How does an antibody grip a surface that is partly greasy and partly charged? The target, Cold shock domain-containing protein E1, exposes aromatic rings on its strands, beside a short charged helix and polar loops. A binder must cover the rings without stranding charges or hydrogen-bonding groups away from water. All structures and binding effects here come from computation, not experiment.

The target sequence is: GSSGSSGLRRATVECVKDQFGFINYEVGDSKKLFFHVKEVQDGIELQAGDEVEFSVILNQRTGKCSACNVWRVSGPSSG

The starting antibody Fv, numbered sequentially along each chain, is: VH: EVQLQQSGAELVRPGALVKLSCKASGFTVTNKFIHWVKQRPEQGLEWIGWIKPSNGRTIYDPRFRGKASITADTSSNTAYLQLSSLTSEDAAVYYCATEEWSLEYNTFYWGQGTTLTVSA VL: DIQMTQSPSSLFASLGGKVTITCKASQDVYDFVAWFQHKPGKGPRLLIHYGSILQPGIPSRFSGSGSGRDYSFSISNLEPEDIATYYCLQEAYSSTFGGGTKLEIK

Modelled complex:
């Protein structure tokens, strides 16, 4: 999907574990972008295949990137 | 001023059920994460679970499933911990804490703790 | 379920010295390790978040490091106020405290 409006990115969720997951979005040396479930807006329970919008944040102290302000755009069955 | 006020000490019998409360003042809990933590003097800290009051989502340590139930009431700005089938192993101090989550910087406010005594 | 093995269980150190505490997770916790200071009669105080991020208001003599399954926490220039029990907490799989380290200063 297209990304670039207001710094927002769009991609699909690869997987979700207990309190974290990965988005299919390459950044830096990482082939996937990490997110913590507490970054998901309104507490939506994401699952693999969900399309999400998000911003990327660089933790300058660790050099690691992660997603923040994660919103579900659509589920696996885009309707 | 920000405060978390926990309910007072409880003395209960084995097999009973107890419900502890944690009321916030000076801020709202609706969009925060509320944690419950158990402390026994020789056992250290044990995380029980958290709730996000706005949607009721909970996550528990597997060791507390079936023992603990966490709920929240946004209208009274209060979270609750219910413990069932009490035994002497449940005797402890129970803390609640609110968390303002941020990936980089995080803030916790802790209640004063509630002492639970279980006696036959 | 995930275990956090914290070492040592107790430490004895001198004022002005340095101590290091470790936590080993039973599986990768993706840097989601926090470190707390706990003194009797008070709630725990968050010192380090996300493995290494020093929290606002916490002195720079506290530090955290590590990755994967292996995490370390250090206090340099020990002061009397540092007498406490310290806990690691993993936040990736539900959450799990380490067993704690009681720090005593002579």
């Amino acid at each position: 999907g297209s990304s670039g409006s207001s710094g927002l990115r769009r991609a699909t969720v690869e997987c979700v574990k207990d309190q974290f997951g990965f988005i299919n979005y390459e950044v830096g040396d990482s082939k996937k972008l990490f997110f913590h479930v507490k970054e998901v807006q309104d507490g939506i329970e994401l699952q693999a295949g969900d399309e999400v919008e998000f911003s990327v944040i660089l933790n300058q102290r660790t050099g690691k990137c992660s997603a923040c302000n994660v919103w579900r755009v659509s589920g696996p069955s885009s309707g | 001023e920000v405060q978390l006020q926990q309910s007072g000490a409880e003395l209960v019998r084995p097999g009973a059920l107890v419900k502890l409360s944690c009321k916030a003042s000076g801020f709202t809990v609706t969009n925060k994460f509320i944690h419950w933590v158990k402390q026994r003097p020789e056992q250290g800290l044990e995380w029980i679970g958290w709730i996000k009051p706005s949607n009721g989502r909970t996550i528990y340590d597997p060791r507390f499933r079936g023992k603990a139930s966490i709920t929240a009431d946004t209208s009274s700005n209060t979270a609750y911990l219910q413990l069932s089938s009490l035994t002497s192993e449940d005797a402890a101090v129970y803390y609640c804490a609110t968390e303002e989550w941020s990936l980089e910087y995080n803030t916790f406010y802790w209640g004063q703790g509630t002492t639970l005594t279980v006696s036959a | 379920d995930i275990q956090m093995t914290q070492s040592p269980s107790s430490l004895f150190a001198s004022l002005g010295g340095k101590v290091t505490i470790t936590c080993k997770a039973s599986q990768d916790v993706y840097d989601f390790v926090a470190w707390f200071q706990h003194k009797p009669g008070k709630g725990p105080r968050l010192l380090i978040h996300y493995g290494s991020i020093l929290q606002p208001g916490i002195p720079s003599r506290f530090s955290g490091s590590g990755s994967g399954r292996d995490y370390s926490f250090s206090i340099s220039n020990l002061e009397p106020e540092d007498i406490a029990t310290y806990y690691c907490l993993q936040e990736a799989y539900s959450s799990t405290f380490g067993g704690g380290t009681k720090l005593e200063i002579k």

What is the predicted effect of heavy E99Y with light E91H on binding?

Strongly negative. Heavy E99 in CDR-H3 forms a salt bridge with target K38, while light E91 in CDR-L3 hydrogen-bonds through its backbone to target Q19 and H36. The mutant cannot be placed reliably. Removing both acids near a lysine is a plausible cause, though their effects cannot be separated.

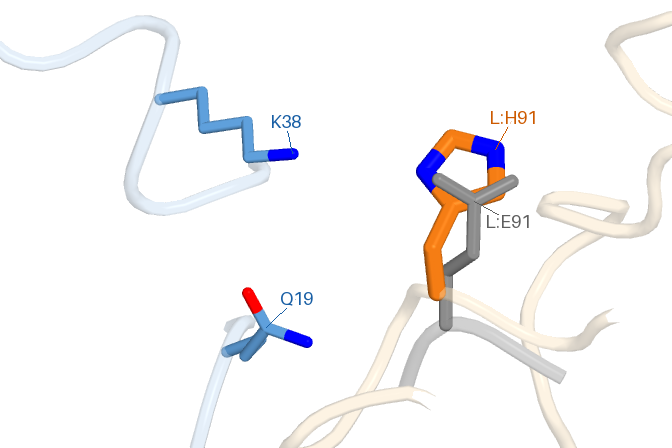
Light E91H is laid onto the earlier pose near target Q19 and K38, with the old side chain gray, the new one orange and target residues blue. Each close-up shows one of several predicted models, with close polar atoms joined by dashes; the discussion ignores those that don't recur across predictions.

What is the verdict on heavy K52R, R57F and L103Y together?

Favourable: predicted binding improves. In CDR-H2, K52 only grazes the target, whereas R52 hydrogen-bonds to target Q41 and the backbone of K38 and V40. Heavy F57 gives up a salt bridge with target E45 and lies against G43 and E45.

In CDR-H3, Y103 replaces a loosely touching leucine, nestles among target F34, H36, E39, I57, S66 and A67, and hydrogen-bonds to the H36 and A67 backbone. A ring with a polar tip seems suited to this mixed pocket, but the credit is shared. All three mutations carry forward.

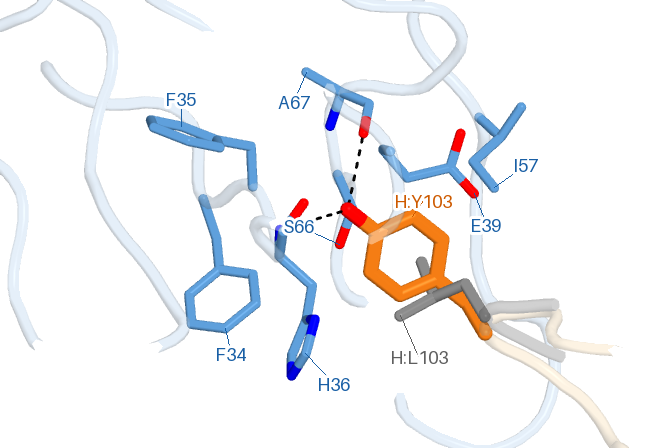
Heavy L103Y is shown with target F34, H36, E39, I57, S66 and A67.

What does light F32K do to predicted affinity?

It raises it. The CDR-L1 phenylalanine touches target F34 and H36, while lysine keeps only F34. Light E91 also loses its links to target H36 and K38. These losses do not explain the gain, but K32 joins the best design so far.

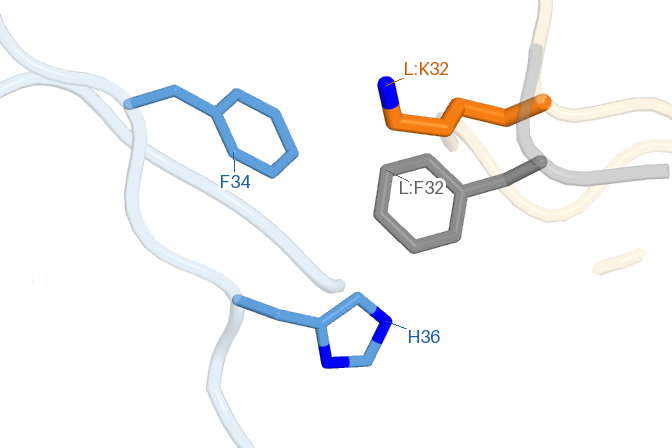
Light F32K is shown with target F34 and H36.

Suppose heavy E99Y and Y103W go in. What happens to binding?

It is predicted to fall sharply, and no dependable pose emerges. Tyrosine at heavy 99 cannot form the salt bridge to target K38, and tryptophan at heavy 103 is bulkier and lacks the hydroxyl of the pocket tyrosine. Either could be responsible.

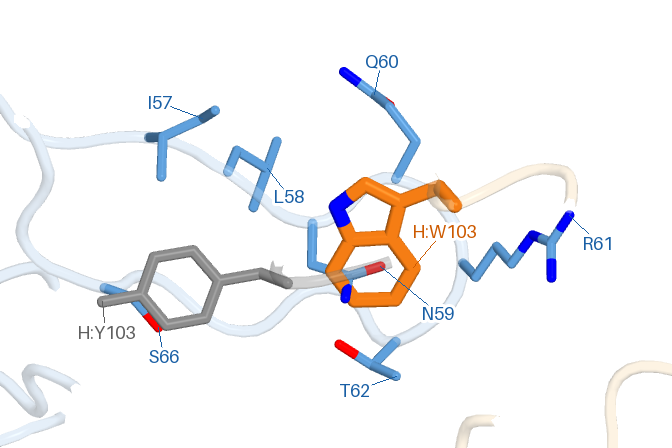
Heavy Y103W is laid onto the earlier pose near target I57, N59, R61 and S66.

True or false: light E91D with S95N is predicted to favour binding over the best design so far.

True. Both sit in CDR-L3. The shorter D91 keeps its charge and just brushes target H36, while N95 hydrogen-bonds to target Q19 as serine did. The larger shifts lie elsewhere: light Y30 moves from target F20 to K64, light D31 pairs with target R61, light Y50 hydrogen-bonds to target N59, and light K32 leaves target F34. The light chain may be settling into a better position. Both mutations are kept.

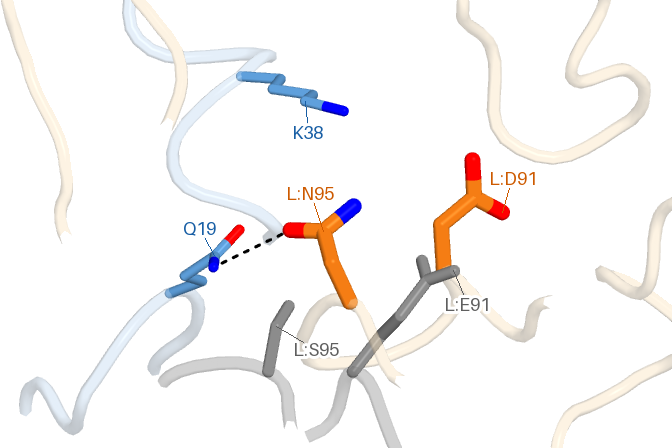
Light S95N and E91D are shown with target Q19 and K38.

In brief, how do heavy Y105S and light K32F affect predicted binding?

Very negatively. Neither residue at heavy 105 in CDR-H3 holds the target. Light F32 gains contact with target F20 and F34, but the light chain's new links to target K64, R61 and N59 disappear. Covering the rings may pull it away from better partners, and Y105 may also support its own loop.

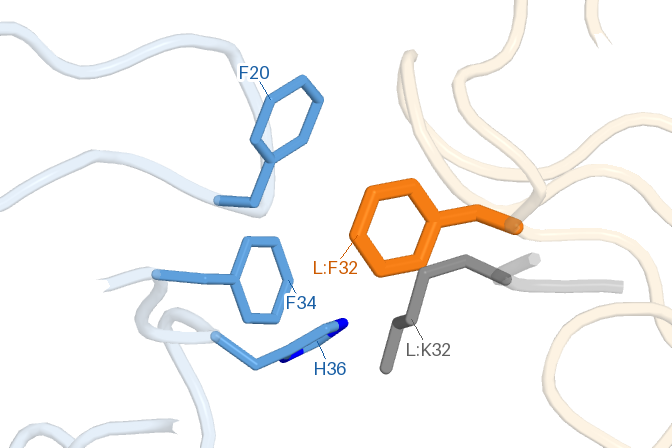
Light K32F is shown with target F20, F34 and H36, with the old binder laid onto the new pose.

And the verdict on light K32F alone?

Unfavourable, with weaker predicted binding. Lysine has no lasting contact here, while phenylalanine meets target F34 and H36. Yet light Y30 leaves target K64, light Y50 stops resting against target R61, and light Y93 leaves target F34. The ring seems to cost its neighbours more than it contributes. The drop is milder than with heavy Y105S included, suggesting that the serine adds its own penalty.

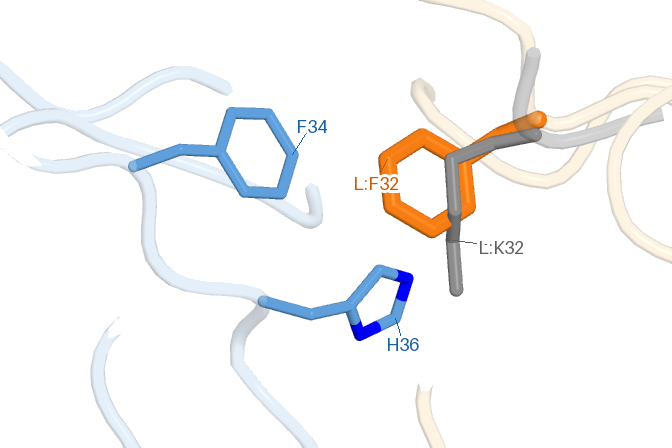
Light K32F is shown with target F34 and H36, with the old binder laid onto the new pose.

What do heavy W50Y, heavy I59L and light Y30E do to affinity?

They lower it greatly in the model, which finds no convincing complex. In CDR-H2, W50 hydrogen-bonds to target Q19 and covers V37 and K38, with heavy I59 also against Q19. Tyrosine and leucine reshape that surface, while glutamate removes the CDR-L1 ring lying along target K64. No single cause stands out.

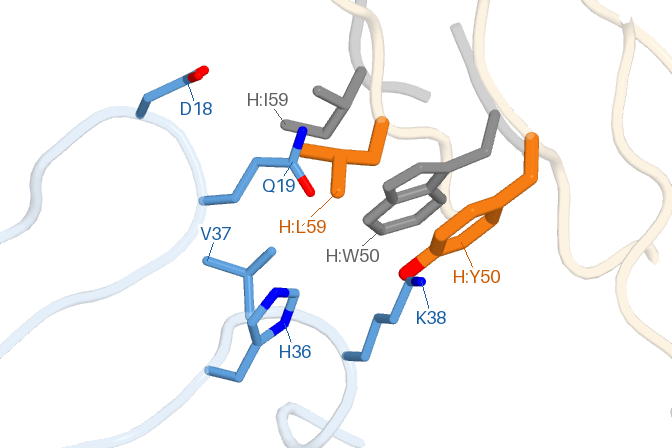
Heavy W50Y and I59L are laid onto the earlier pose near target Q19, V37 and K38.

If heavy N55S and light K32F are introduced, what happens to binding?

Predicted binding decreases steeply. Heavy N55 in CDR-H2 rests against target G43, whereas serine only skims D42, and heavy R52 loses its hydrogen bond to target Q41. Light F32 again meets target F34 and H36, as light D31 switches from target R61 to K64. The drop exceeds that of K32F alone, which points to an added cost from serine.

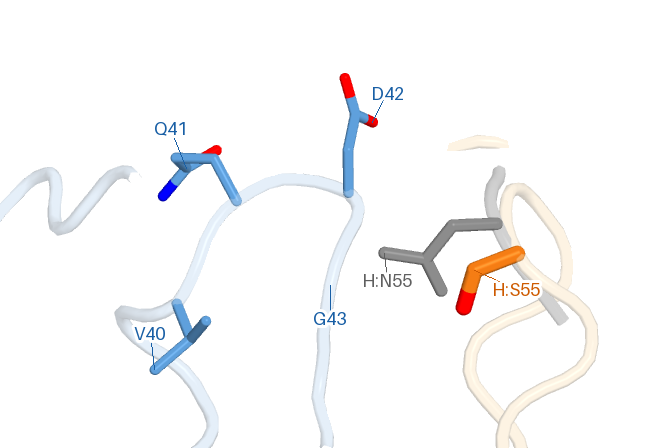
Heavy N55S is shown with target V40, Q41, D42 and G43.

True or false: heavy Y103W alone is expected to strengthen binding.

False; it is expected to weaken it greatly. Tryptophan touches only target F34 and N59, giving up the rest of the pocket and the hydrogen bonds to the target H36 and A67 backbone. The pocket apparently needs tyrosine's size and hydroxyl, and this mutation could suffice to explain the earlier loss alongside heavy E99Y.

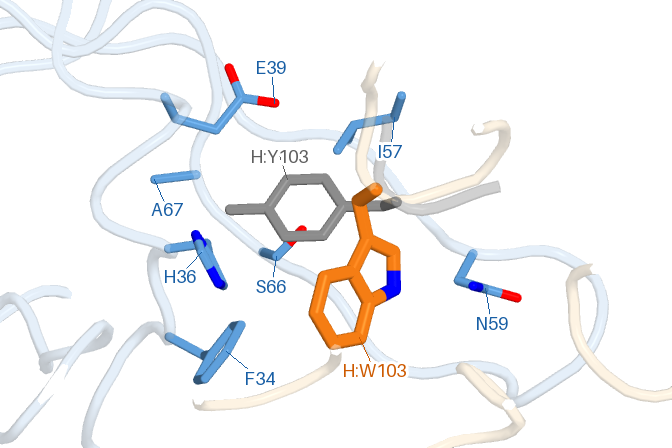
Heavy Y103W is shown with target F34, H36, E39, I57, N59, S66 and A67.

What effect does heavy N55S alone have on modelled binding?

A strongly negative one. Serine makes only glancing contact with target D42 and G43. Heavy R52 again loses target Q41, and heavy F57 slips off target G43 and I44. Asparagine's modest contact probably understates its role in holding its CDR-H2 neighbours against this loop.

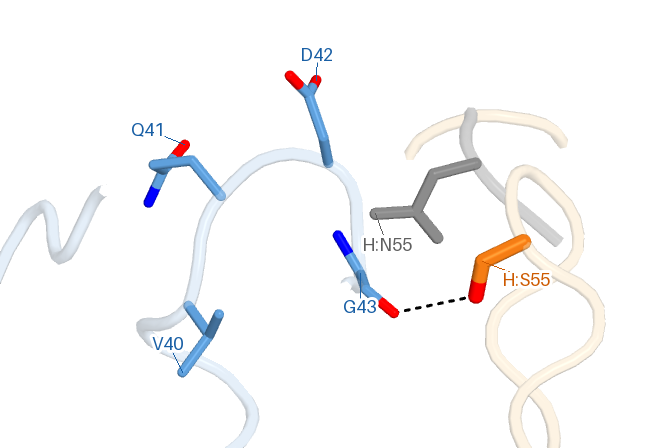
Heavy N55S is shown beside target residues V40 to G43.

What is the verdict on heavy F57V with light Y30V?

Very unfavourable for predicted binding, with no trustworthy pose. Heavy F57 spreads over target G43, I44 and E45, and light Y30 lies along target K64. Short, branched valines probably cannot span the same surfaces, although either change might dominate.

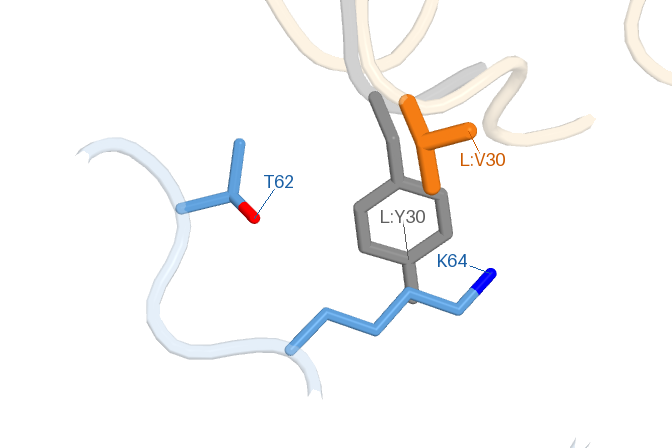
Light Y30V is laid onto the earlier pose near target T62 and K64.

What do heavy N55S and light Y50F do to computed affinity?

They lower it sharply. Serine again loosens the contact with target G43, and heavy R52 loses target Q41. Light Y50 in CDR-L2 hydrogen-bonds to target N59 and engages R61, while phenylalanine holds neither. The hydroxyl may anchor the ring, but N55S alone already causes a large drop, so the cost of Y50F is uncertain.

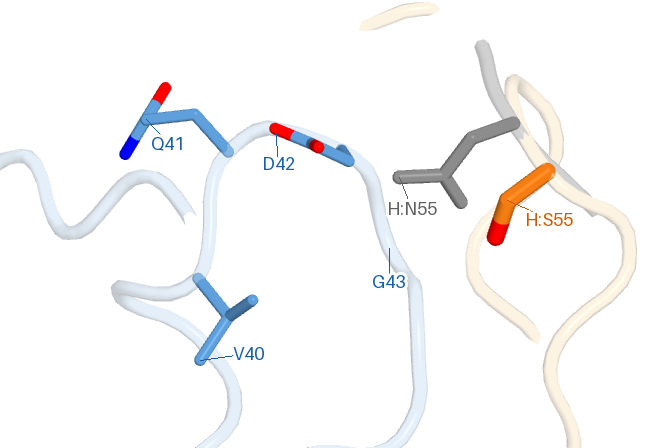
Heavy N55S is shown near target Q41, D42 and G43.

Suppose heavy R52Y accompanies light Y50F. What happens to binding?

It is predicted to decline heavily, and the model cannot settle on a complex. Tyrosine lacks the flexible, hydrogen-donating arm with which heavy R52 reaches target Q41 and the K38 backbone. Light F50 lacks a hydroxyl for target N59. Polar anchors on both chains change at once, so the blame cannot be divided.

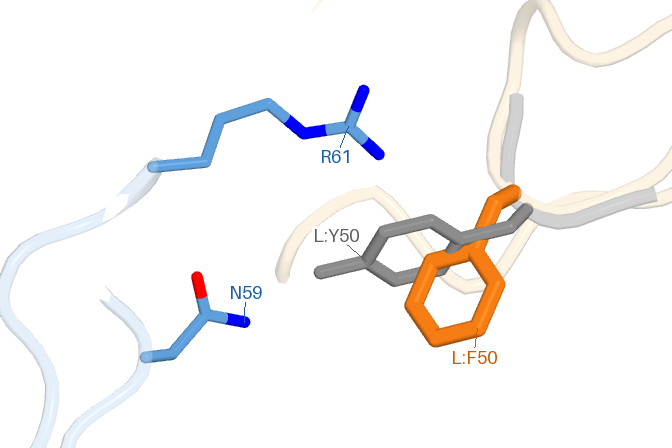
Light Y50F is laid onto the earlier pose near target N59 and R61.

True or false: heavy S54I is predicted to favour binding.

False; the prediction is weaker binding. Neither side chain at this CDR-H2 position stays in touch with the target, though light D31 loses its salt bridge to target R61. A branched, greasy residue may disturb the loop, but the contacts offer no direct explanation.

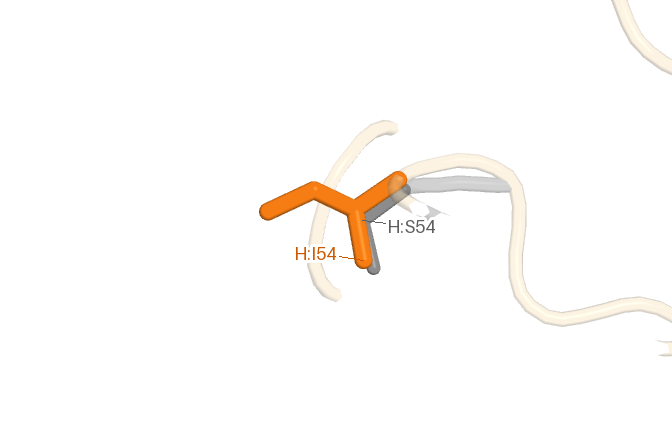
Heavy S54I is shown, with no target residue close enough to draw.

What is the predicted effect of light Q55A?

Neutral. This CDR-L2 position has no persistent target contact as glutamine or alanine, so trimming it presumably costs little. Heavy I59 picks up target V37 without a meaningful benefit, and the mutation is not kept.

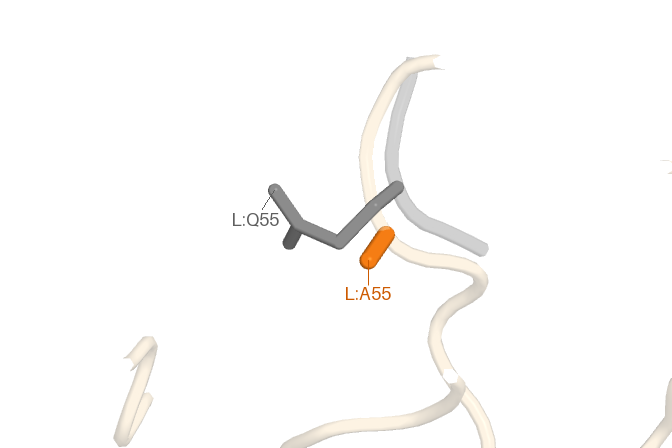
Light Q55A is shown, with no target residue near enough to draw.

What is the verdict on heavy S54I, light K32F and light S94I?

Unfavourable: modelled binding weakens. Where serine only brushes the target, light I94 in CDR-L3 leans against target D18 and hydrogen-bonds to it through its own backbone. Light F32 meets target F34 and H36, heavy I54 stays clear, and heavy R52 loses its hydrogen bonds to target K38 and Q41. Since S54I and K32F are each unfavourable alone, the effect of S94I is unresolved.

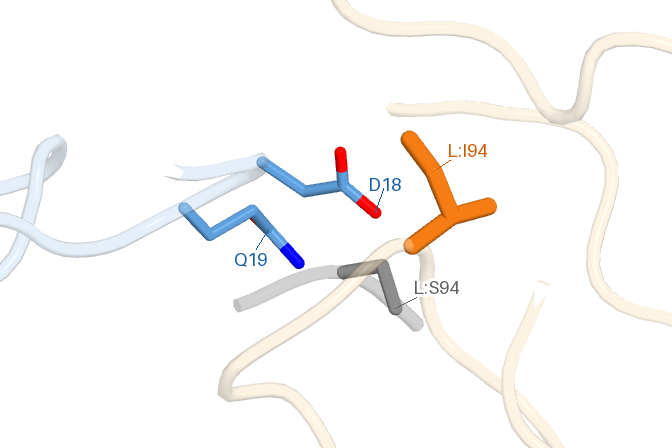
Light S94I is shown with target D18 and Q19, with the old binder laid onto the new pose.

What do light Y30A and S94R do to predicted affinity?

They lower it greatly, leaving no reliable pose. Alanine removes the ring against target K64, while arginine puts a long, charged side chain where serine skims target D18 and Q19. Any attraction to D18 appears insufficient. Every mutant replacing light Y30 fares badly, but each also carries another mutation.

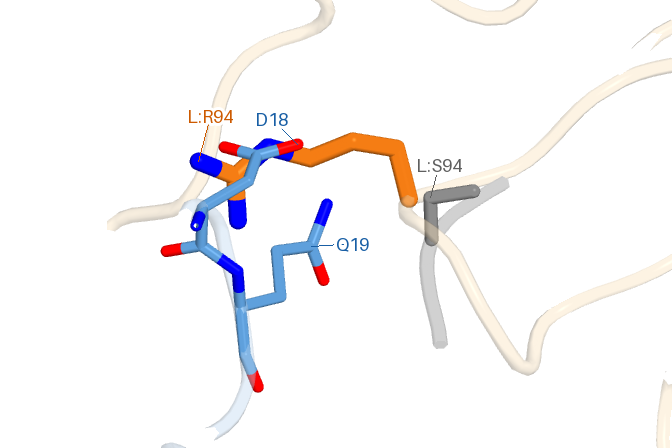
Light S94R is laid onto the earlier pose near target D18 and Q19.

Which design comes out best overall?

It carries heavy K52R, R57F and L103Y with light F32K, E91D and S95N. Its interface is confidently modelled, and its predicted binding is far better than at the start.

Its sequence is: VH: EVQLQQSGAELVRPGALVKLSCKASGFTVTNKFIHWVKQRPEQGLEWIGWIRPSNGFTIYDPRFRGKASITADTSSNTAYLQLSSLTSEDAAVYYCATEEWSYEYNTFYWGQGTTLTVSA VL: DIQMTQSPSSLFASLGGKVTITCKASQDVYDKVAWFQHKPGKGPRLLIHYGSILQPGIPSRFSGSGSGRDYSFSISNLEPEDIATYYCLQDAYSNTFGGGTKLEIK

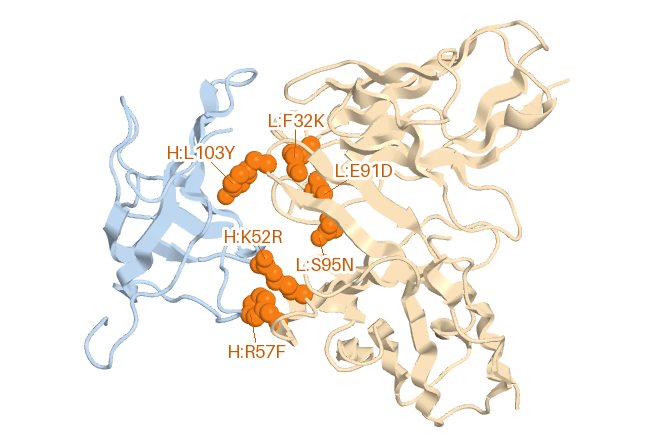
The whole final complex shows the target in pale blue, the binder in pale orange and the side chains that differ from the start as orange spheres.

So what does this target want from a binder?

The predictions most clearly favour tyrosine at heavy 103, filling the pocket by target F34 and H36 and bonding to its backbone, and asparagine at heavy 55 against target G43. With less direct evidence, they favour arginine at heavy 52 for target Q41, a ring at heavy 57 over target G43 to E45, and an acid at heavy 99 for target K38, which heavy F33, W50 and W101 surround.

On the light chain, the favoured arrangement has tyrosines at 30, 50 and 93 for target K64, N59 and the F20 and F34 rings respectively, an acid at 31 for target R61, and a small polar residue at 95 for target Q19.

The predictions disfavour tryptophan at heavy 103, serine at heavy 55, isoleucine at heavy 54 and phenylalanine in place of lysine at light 32. An added hydrophobic contact appears worthwhile here only when the neighbouring residues keep their hold.